# Side-chain requirements of a nanobody against a hexapeptide repeat protein

The surface covered by the nanobody lay on the loops of its target, the hexapeptide repeat of succinyl-transferase from Clostridium. A tryptophan and a phenylalanine sat among smaller residues, with histidines, asparagines and accessible backbone groups nearby. All structures described here were computed, and every binding outcome was a prediction drawn from them rather than a measurement.

Target sequence: MRKIISVVSFLRLKIRLGKKLKMYPQNDLSGKVDIKIEKDAEIMIGRGLHSIGPLYLKAIHSGCIILGKNCFFNHNCSITAERKIQIGDSCCFGNNLVIVDHDHDIRNITNGEFISDDIVIGNKVWVGANVTILRGTYIGDNCVIAANSVVKGNIEDGTIYREKKYIKTKTIK

Starting nanobody sequence: EVQLVESGGGLVQTGDSLRLSCAASGSLSRINPMAWFRQAPGKQRELVARVLSNGSTLYADFAKVRFTISRDTAKQTVYLQMSSLRPEDTAVYYCAVMDERDLYWGQGTQVTVSS

Structure prediction before any mutation:
């Protein structure tokens, strides 16, 4: 039964992760939920998480993931925070979501340094399939993000966002 | 290739009820959250209600008491039962469906509530 599977998943996560994970038993977890939290990092998850699975949440270094109440994640969603990713209540995320608040610093890539900036997603946001949300992005409340978008920047409340794609090529010799 | 057709809108009086319906044609994935949005004149489109594949529902504050969302998965149809309608509910109502591939929108159905 799904309720029993969700309770078992919740208990396993809390036993392994302790105080670094704030999460409630009220959830609906159908598939794998893989949560990794480094020593100085934390993840907070509100009540009512509904995950089809797999869902990958990773907080690295001193990163923080904050997820509001009643969020839905479809298949194969990945959220990795080096600094801070904050998601409000009642959001729906389609398949193959990627949210990453950092990049390797190309000028210092051999040193393992990151360039990071916070991501803030408001309440009641609908995100289509195959969306990538990049560092420094702000998405206001009640936004709808079209499938196959790469999102970076400020999106005002109530926006229906559809990225216009441009092809820019260079010859590699 | 997926199309959504809304129906059930119209002109009604304050206090009346309406039932909106939205039928999906084409091939949708099995897991498809369904929703109703509305857009009033001069305003941005806003969520009215959504229903998840596990039956869980969410309503906007203005809709919690007066509106009910439901779905018929076999028919790929989502419904919005609207009761105690008020002039501020006047808007174009859009259904939306999310599947593995895309977020699909209907063309909208007008609901007009007179005093």
């Amino acid at each position: 039964m799904r309720k029993i599977i969700s309770v078992v998943s919740f208990l396993r996560l809390k036993i392994r992760l302790g105080k670094k994970l704030k999460m409630y038993p009220q959830n609906d977890l159908s598939g794998k939920v893989d949560i990794k939290i480094e020593k100085d990092a934390e993840i907070m998850i509100g009540r009512g998480l509904h995950s089809i699975g797999p869902l990958y949440l990773k907080a690295i270094h001193s990163g923080c993931i904050i997820l509001g109440k009643n969020c839905f994640f479809n298949h194969n969603c990945s959220i990795t925070a080096e600094r801070k990713i904050q998601i409000g209540d009642s959001c729906c995320f389609g398949n193959n979501l990627v949210i990453v608040d950092h990049d390797h610093d190309i000028r210092n890539i051999t040193n393992g340094e990151f360039i990071s900036d916070d991501i803030v997603i408001g309440n009641k946001v609908w995100v289509g399939a195959n969306v990538t949300i990049l560092r420094g992005t702000y998405i206001g409340d009640n936004c709808v993000i079209a499938a196959n978008s790469v999102v970076k920047g400020n999106i005002e409340d109530g926006t229906i966002y559809r990225e216009k794609k441009y092809i820019k090529t260079k010859t590699i010799k | 290739e997926v199309q959504l057709v809304e129906s059930g809108g119209g002109l009604v009086q304050t206090g009346d009820s309406l039932r909106l319906s939205c039928a999906a044609s084409g091939s949708l994935s099995r897991i498809n959250p369904m929703a109703w949005f509305r857009q009033a004149p001069g305003k941005q489109r806003e969520l009215v209600a959504r229903v998840l594949s596990n039956g869980s529902t969410l309503y906007a504050d203005f809709a919690k008491v007066r509106f009910t969302i439901s779905r018929d998965t076999a028919k790929q149809t989502v419904y919005l039962q609207m009761s105690s309608l008020r002039p501020e509910d006047t808007a174009v109502y859009y259904c939306a469906v999310m599947d593995e591939r895309d977020l699909y929108w209907g063309q909208g159905t007008q609901v007009t509530v007179s005093s």

Residues were numbered sequentially along each chain, without an antibody numbering scheme. In the starting model, the binder's CDR1 loop reached target Ile52, Phe72, His75 and Trp126, and CDR2 lay against target His50 and Phe72. CDR3 and the framework gathered around target Trp126 and Val144. A script made each mutant from the current lead, the best design up to that point.

## CDR3 and the surface around target Asn95 and Trp126

The predicted verdict on p.Glu100Leu, in CDR3, was greatly reduced binding. Binder Glu100 had rested against target Asn95, whereas the mutant could not be placed reliably on the target. Leucine has neither charge nor side-chain hydrogen-bonding groups and may have suited this polar neighbour poorly. The starting design remained the current lead.

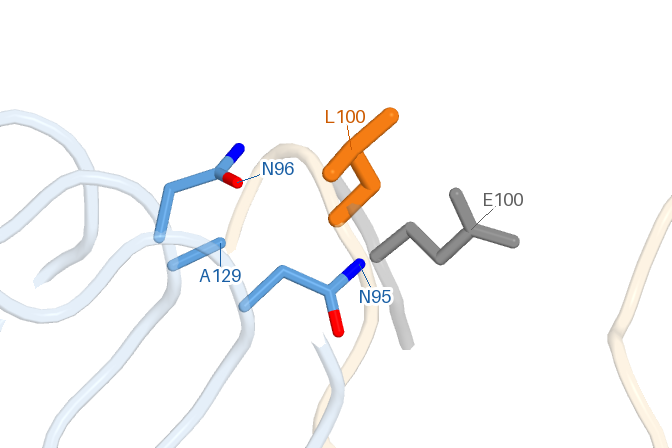
The p.Glu100Leu change, with the old side chain in gray, the new one in orange, and target Asn95, Asn96 and Ala129 in blue. The close-ups each come from a single predicted structure, whose polar contacts are dashed; the discussion ignores those that don't recur across predictions.

In the mutant combining p.Val97Met and p.Leu103Asn, modelled binding was weaker than in the current lead. Within CDR3, Val97 had only grazed target Trp126, while Leu103 had packed against target Trp126 and Val144. No dependable complex emerged, so added bulk at one position could not be distinguished from lost hydrophobic surface at the other. Neither change was kept.

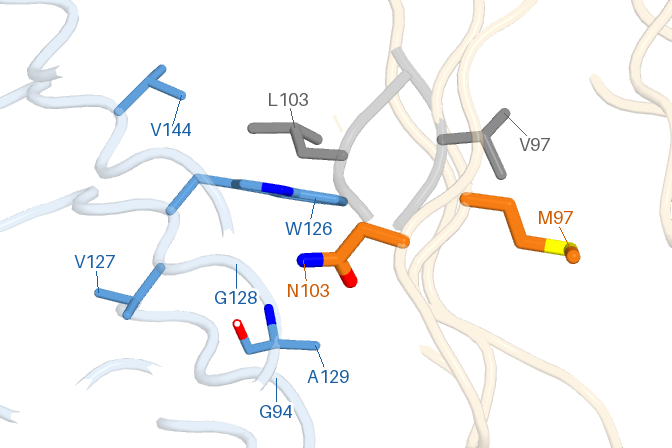
The p.Val97Met and p.Leu103Asn changes near target Trp126, Gly128 and Val144.

Introducing p.Asp102Asn lowered predicted binding. Binder Asp102, in CDR3, had made only marginal contact with target Ala147, and the mutant's placement was uncertain. The change removed a negative charge while nearly preserving shape, but so faint a contact did not explain the loss. Aspartate was retained.

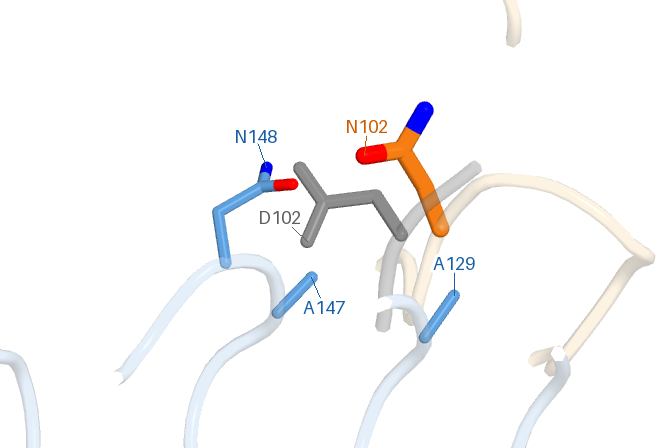
The p.Asp102Asn change beside target Ala129, Ala147 and Asn148.

With p.Ile31Tyr, p.Leu52Ser and p.Glu100Met, one change in each CDR, the binder was expected to grip the target far worse. Its Ile31 had lain against target Ile52 and His75, its Leu52 against target His50 and Phe72, and its Glu100 against target Asn95. The mutant gave no trustworthy arrangement and was discarded. A hydrophobic replacement for Glu100 had again accompanied a large loss, although any of the three changes could have been responsible.

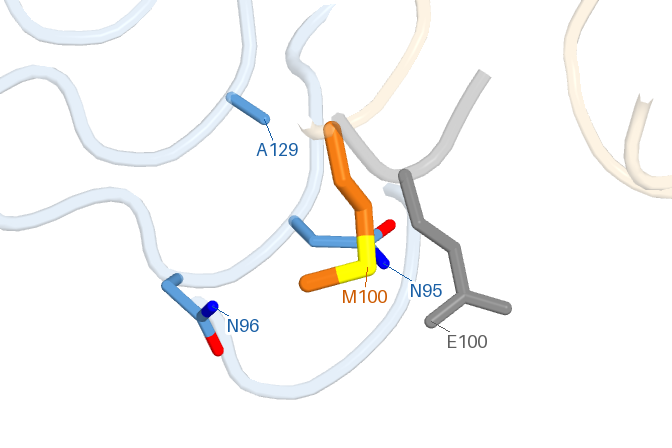
The p.Glu100Met change with target Asn95, Asn96 and Ala129.

Against the target, p.Leu103Gln made for a better predicted binder. Leucine at this CDR3 position had offered only nonpolar contact with target Trp126 and Val144. Glutamine hydrogen-bonded to target Trp126 and the backbone of Ile145, and lay against Gly128. Its amide probably helped by engaging polar groups that leucine could not.

Elsewhere, binder Asn32 gained contact with target Phe72 and a backbone hydrogen bond to Asn74, and binder Met98 reached target Phe93. Binder Asn54 lost its hydrogen bond to target His50, and binder Glu100 its packing with target Asn95. This mutant became the current lead.

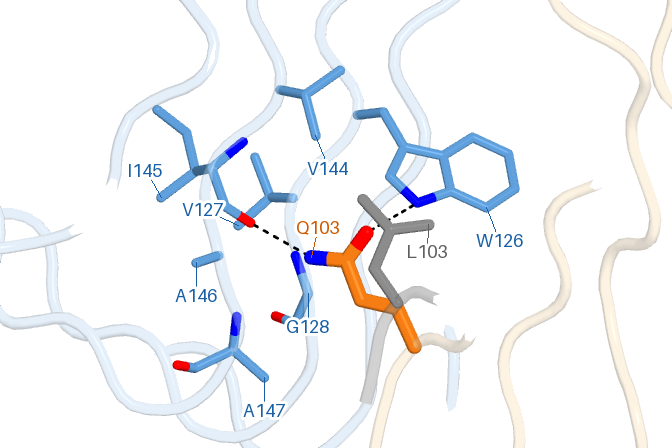
The p.Leu103Gln change among target Trp126, Gly128, Val144 and Ile145.

The computed verdict on p.Gln103Asp was reduced binding. Aspartate gave up glutamine's contacts with target Trp126, Gly128 and Ile145, instead touching target Ala147 and bonding to its backbone. Contacts also shifted in CDR1, and binder Gln44 lost a hydrogen bond to the backbone of target Asp157. Being shorter and charged, with no side-chain donor, aspartate probably could not reproduce the interactions of glutamine, which was kept.

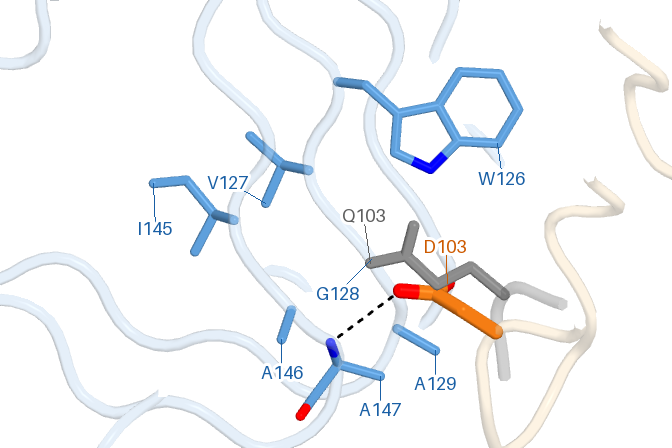
The p.Gln103Asp change with target Trp126, Gly128, Ile145 and Ala147.

## CDR2 and the edge of CDR3

In the p.Arg50Asp mutant, the predicted association was far weaker than in the current lead. Binder Arg50, in CDR2, had lain against target Cys92, and in the starting model it had bonded to the backbone of target Asn70. The mutant had no well-defined binding position and was dropped. A short acid was plausibly a poor substitute for a long side chain able to donate hydrogen bonds to backbone carbonyls.

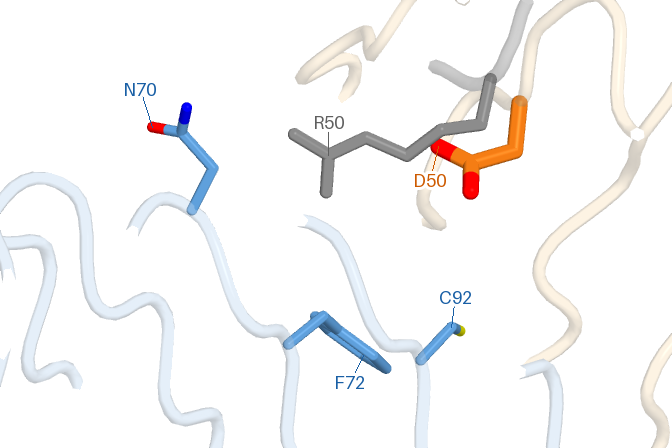
The p.Arg50Asp change near target Asn70, Phe72 and Cys92.

Introducing p.Leu52Tyr and p.Ser56Asp together in CDR2 raised predicted binding. Tyrosine covered target His50 and Phe72, as leucine had. Binder Ser56 had hydrogen-bonded to target His50, whereas aspartate sat near the like charge of target Asp28, normally an unfavourable arrangement.

These local contacts did not explain the gain, which may have come from adjustments nearby. Binder Arg50 acquired hydrogen bonds to the backbones of target Ser90 and Cys91, and binder Pro33 met target Cys92, although CDR3 lost contacts with target Phe93 and Gly128. Both changes were carried forward, with their separate effects unresolved.

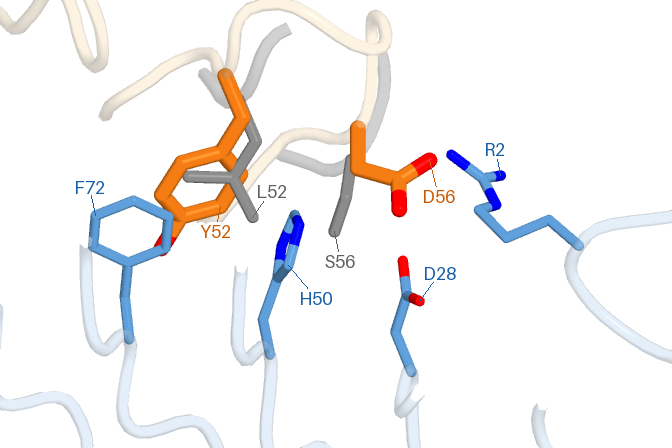
The p.Leu52Tyr and p.Ser56Asp changes with target Arg2, Asp28, His50 and Phe72.

With p.Arg101Ile, the binder gripped the target worse in the model. This CDR3 arginine had only skimmed target Ala129 and Asn130, and isoleucine brushed the same residues as well as Asn95. The contacts offered no clear cause, though a branched hydrophobic residue may have been ill suited to so lightly engaged a position. Arginine stayed.

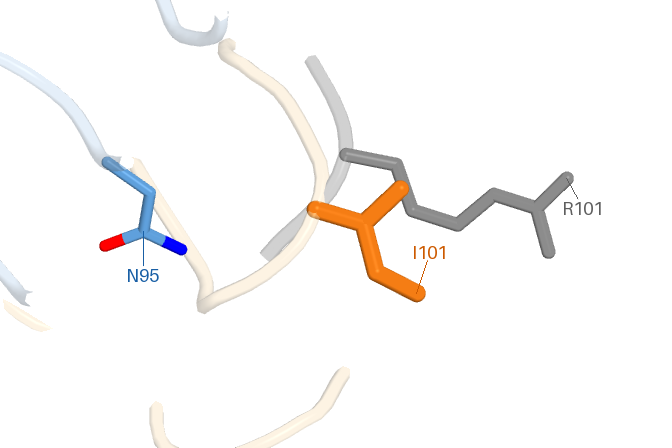
The p.Arg101Ile change beside target Asn95.

The combination of p.Tyr52Met, p.Asp56Ser and p.Gln103Leu made for a far worse predicted binder. In CDR2, methionine maintained packing with target His50 and Phe72, while serine removed the charge near target Asp28 but scarcely reached His50. In CDR3, leucine touched target Trp126 but forfeited the hydrogen bonds to that residue and to Ile145. Binder Asn32 and Arg50 also lost hydrogen bonds. The earlier single change at position 103 made the loss of glutamine a likely contributor, although this mutant did not isolate it. The current lead stood.

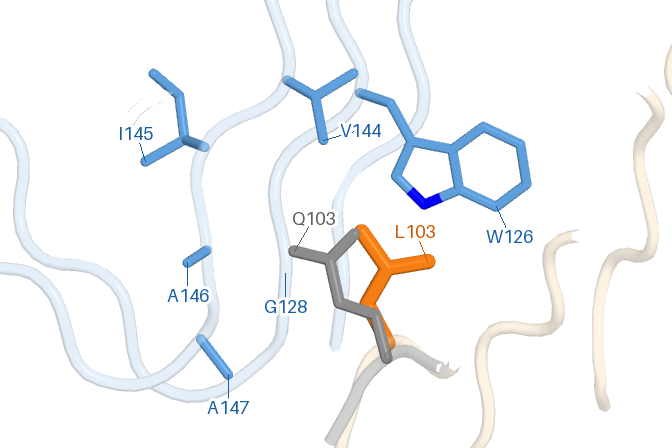
The p.Gln103Leu change among target Trp126, Gly128, Val144 and Ile145.

## The aromatic patch and the neighbourhood of target Asp28

For p.Ala35Val, in CDR1, the predicted verdict was sharply reduced binding. Both alanine and valine lay against target Trp126, so the contacts alone did not account for the result. Valine's extra methyl groups may have been hard to accommodate among the surrounding residues of this particular design. The mutant was set aside.

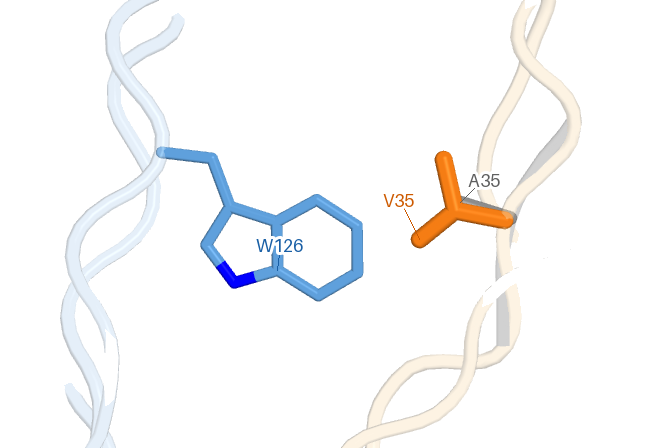
The p.Ala35Val change next to target Trp126.

In the p.Asp56Glu mutant, computed binding was about as strong as in the current lead. Lengthening this CDR2 side chain left its negative charge close to target Asp28, which may explain why little changed. Binder Met98 and Gln103 regained contact with target Phe93 and Gly128, respectively, without evident benefit. Aspartate was retained.

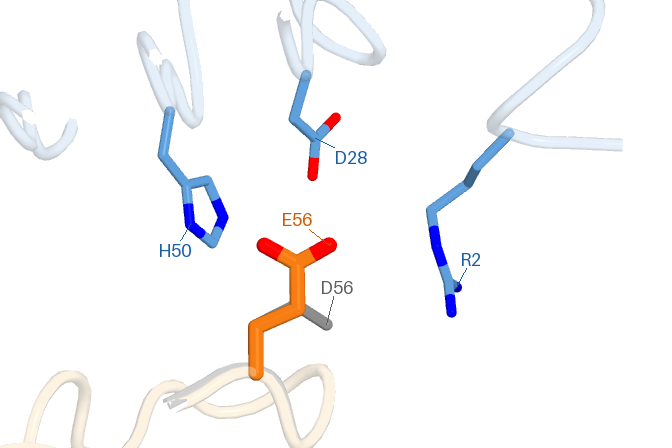
The p.Asp56Glu change with target Arg2, Asp28 and His50.

Introducing p.Pro33Ala and p.Ala35Val in CDR1, along with p.Tyr52Leu in CDR2, raised modelled binding. Binder Pro33 had touched target Phe72, Cys92 and Trp126, of which alanine kept only Phe72. Binder Val35 still met target Trp126, and binder Leu52 took over tyrosine's contacts with target His50 and Phe72. Nearby, binder Asn32 reached target Ile52 and bonded to Asn74 through its side chain instead of its backbone. Binder Asn54 settled against target His50, while binder Arg50 lost its bonds to target Ser90 and Cys91.

All three changes entered the current lead. Valine had been very costly alone, so its effect apparently depended on context. Replacing proline may have freed space around target Trp126 or relaxed the loop, but no mutant separated this possibility from the return to leucine.

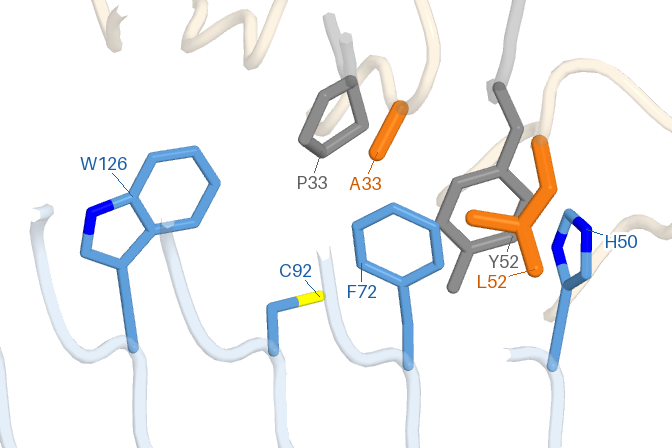
The p.Pro33Ala and p.Tyr52Leu changes with target His50, Phe72, Cys92 and Trp126.

With p.Gln103Leu alone, the binder was predicted to grip the target far worse. In the current lead, glutamine lay along target Trp126, Gly128 and Ala129 and bonded to the Ala129 backbone. Leucine preserved only the tryptophan contact, and binder Arg50, Leu58 and Trp105 also lost packing. Glutamine was kept. Its backbone partner had varied between models, suggesting that the ability to bond to this part of the target mattered more than any one pairing.

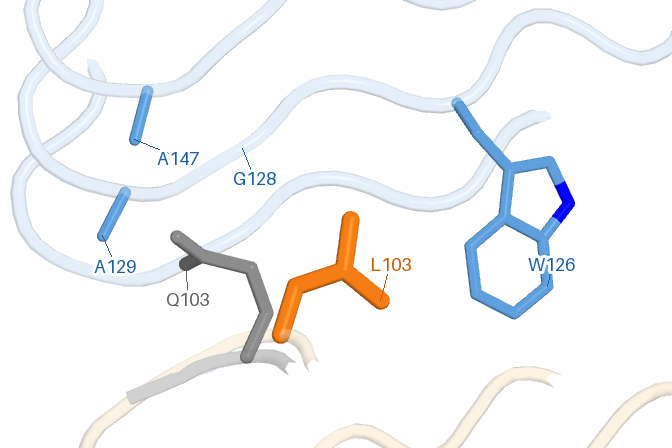
The p.Gln103Leu change near target Trp126, Gly128, Ala129 and Ala147.

## The loops around target His50, Asn74 and Cys92

Together, p.Asn32Ile, p.Ser53Gly and p.Asn54Thr made for a much worse binder in the prediction. In CDR1, Asn32 had contacted target Ile52 and Phe72 and bonded to Asn74. In CDR2, Ser53 had only brushed the target, but Asn54 had rested on target Arg2 and His50 and bonded to Asp28. The mutant could not be positioned with confidence and was rejected. Loss of the amides was one plausible cause, and added flexibility from glycine another.

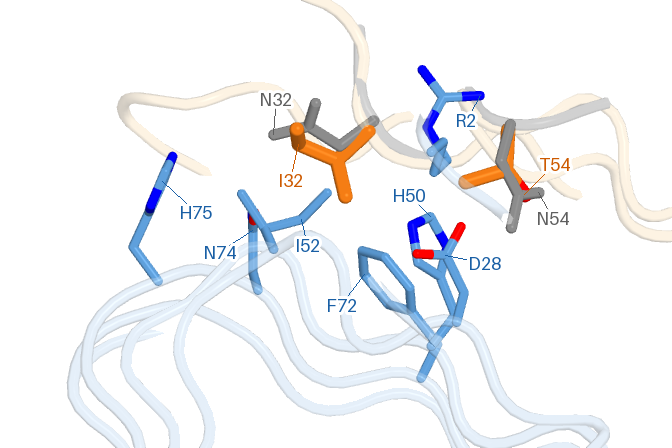
The p.Asn32Ile and p.Asn54Thr changes, laid onto the earlier design's pose, with target Asp28, His50, Ile52, Phe72 and Asn74.

The modelled verdict on p.Met98Ile with p.Asp99Asn, both in CDR3, was greatly reduced binding. Binder Met98 had spanned target Phe72, Cys92, Phe93, Gly94 and Trp126, while binder Asp99 had bonded through its backbone to target Asn74. No reliable complex was obtained. Branched isoleucine may have lacked methionine's flexible reach, although the lost charge at position 99 could also have mattered. Neither change was adopted.

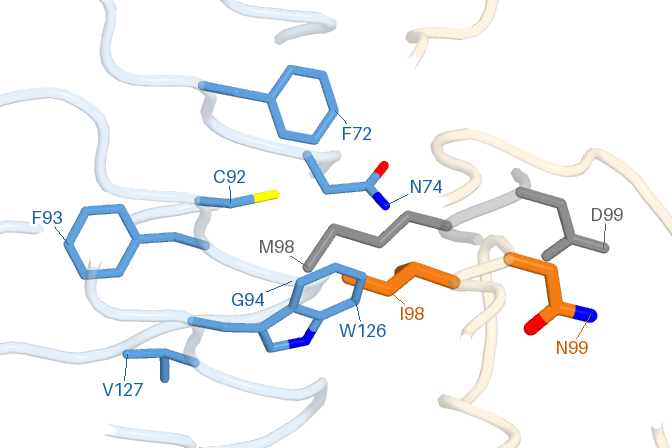
The p.Met98Ile and p.Asp99Asn changes among target Phe72, Asn74, Cys92, Phe93 and Trp126.

In the p.Arg50Tyr mutant, the expected association was much weaker than in the current lead. Binder Arg50 had bonded to the backbone of target Asn70 and lain against Cys92, whereas the mutant's orientation remained unresolved. Since both a small acid and a large aromatic residue had fared badly, the site probably favoured arginine's combination of length, flexibility and positively charged donor groups. Arginine was preserved.

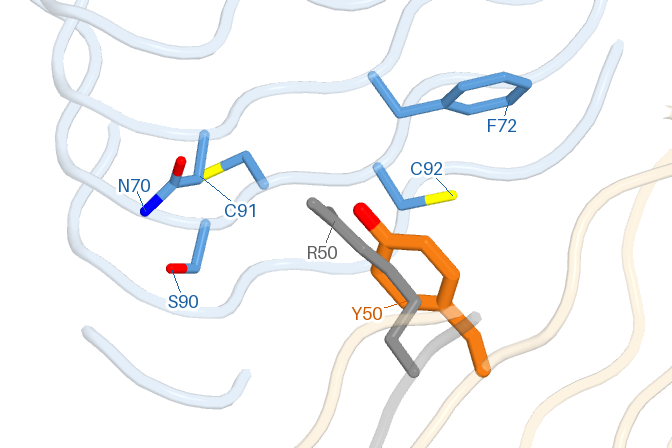
The p.Arg50Tyr change with target Asn70, Phe72, Ser90, Cys91 and Cys92.

Introducing p.Leu52Ser and p.Asn54Ser in CDR2 lowered computed binding. Binder Ser52 exchanged leucine's packing against target His50 and Phe72 for a hydrogen bond to His50. Binder Ser54 hardly reached target Arg2, Asp28 and His50, and lacked asparagine's bond to Asp28. The new hydrogen bond apparently did not compensate for shortening both side chains, and the mutant was not retained.

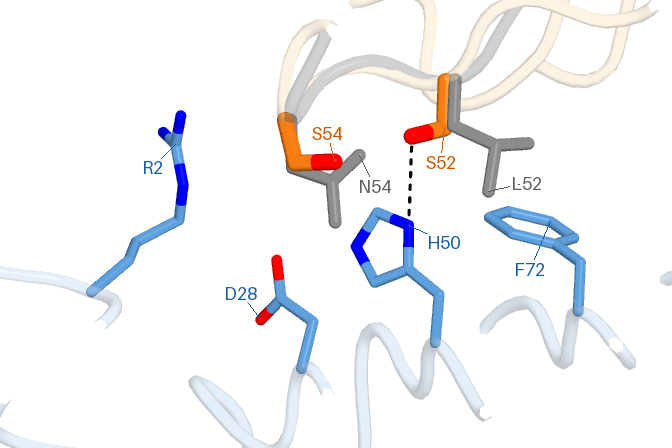
The p.Leu52Ser and p.Asn54Ser changes beside target Arg2, Asp28, His50 and Phe72.

## The interface as a whole

The best design overall carried p.Pro33Ala, p.Ala35Val, p.Ser56Asp and p.Leu103Gln, with position 52 back at its original leucine. It was predicted to bind far better than the starting nanobody, and its interface was modelled with confidence.

Final nanobody sequence: EVQLVESGGGLVQTGDSLRLSCAASGSLSRINAMVWFRQAPGKQRELVARVLSNGDTLYADFAKVRFTISRDTAKQTVYLQMSSLRPEDTAVYYCAVMDERDQYWGQGTQVTVSS

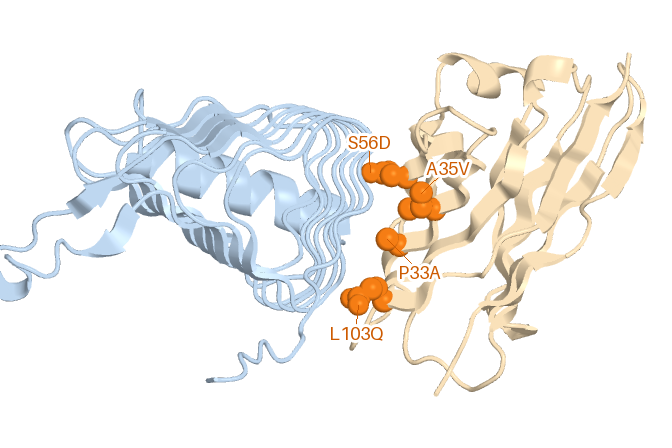
The whole final complex, with the target in pale blue, the binder in pale orange, and the side chains that differ from the start as orange spheres.

The predictions favoured a binder that covered the target's aromatic residues closely and hydrogen-bonded to the loops around them. Binder Met98 bridged target Phe72 and Trp126, and binder Val35, Phe37, Ala96 and Trp105 surrounded the tryptophan. Valine at position 35 was favoured only in company with binder Ala33 and Leu52. At binder position 52, leucine and tyrosine each appeared in improved designs, whereas serine appeared only in poorer ones.

The clearest preferences were for long polar side chains able to reach the target backbone: glutamine at binder position 103 over leucine or aspartate, and arginine at position 50 over aspartate or tyrosine. Single changes also supported keeping the charged CDR3 residues Glu100, Arg101 and Asp102. Support for binder Asn32, Asn54, Met98 and Asp99 came only from combined changes, and position 56 accepted either acid. On these predictions, the main things to avoid were hydrophobic replacements for the polar residues of CDR3, shortened side chains facing target His50, and added bulk at binder position 35 without accompanying changes.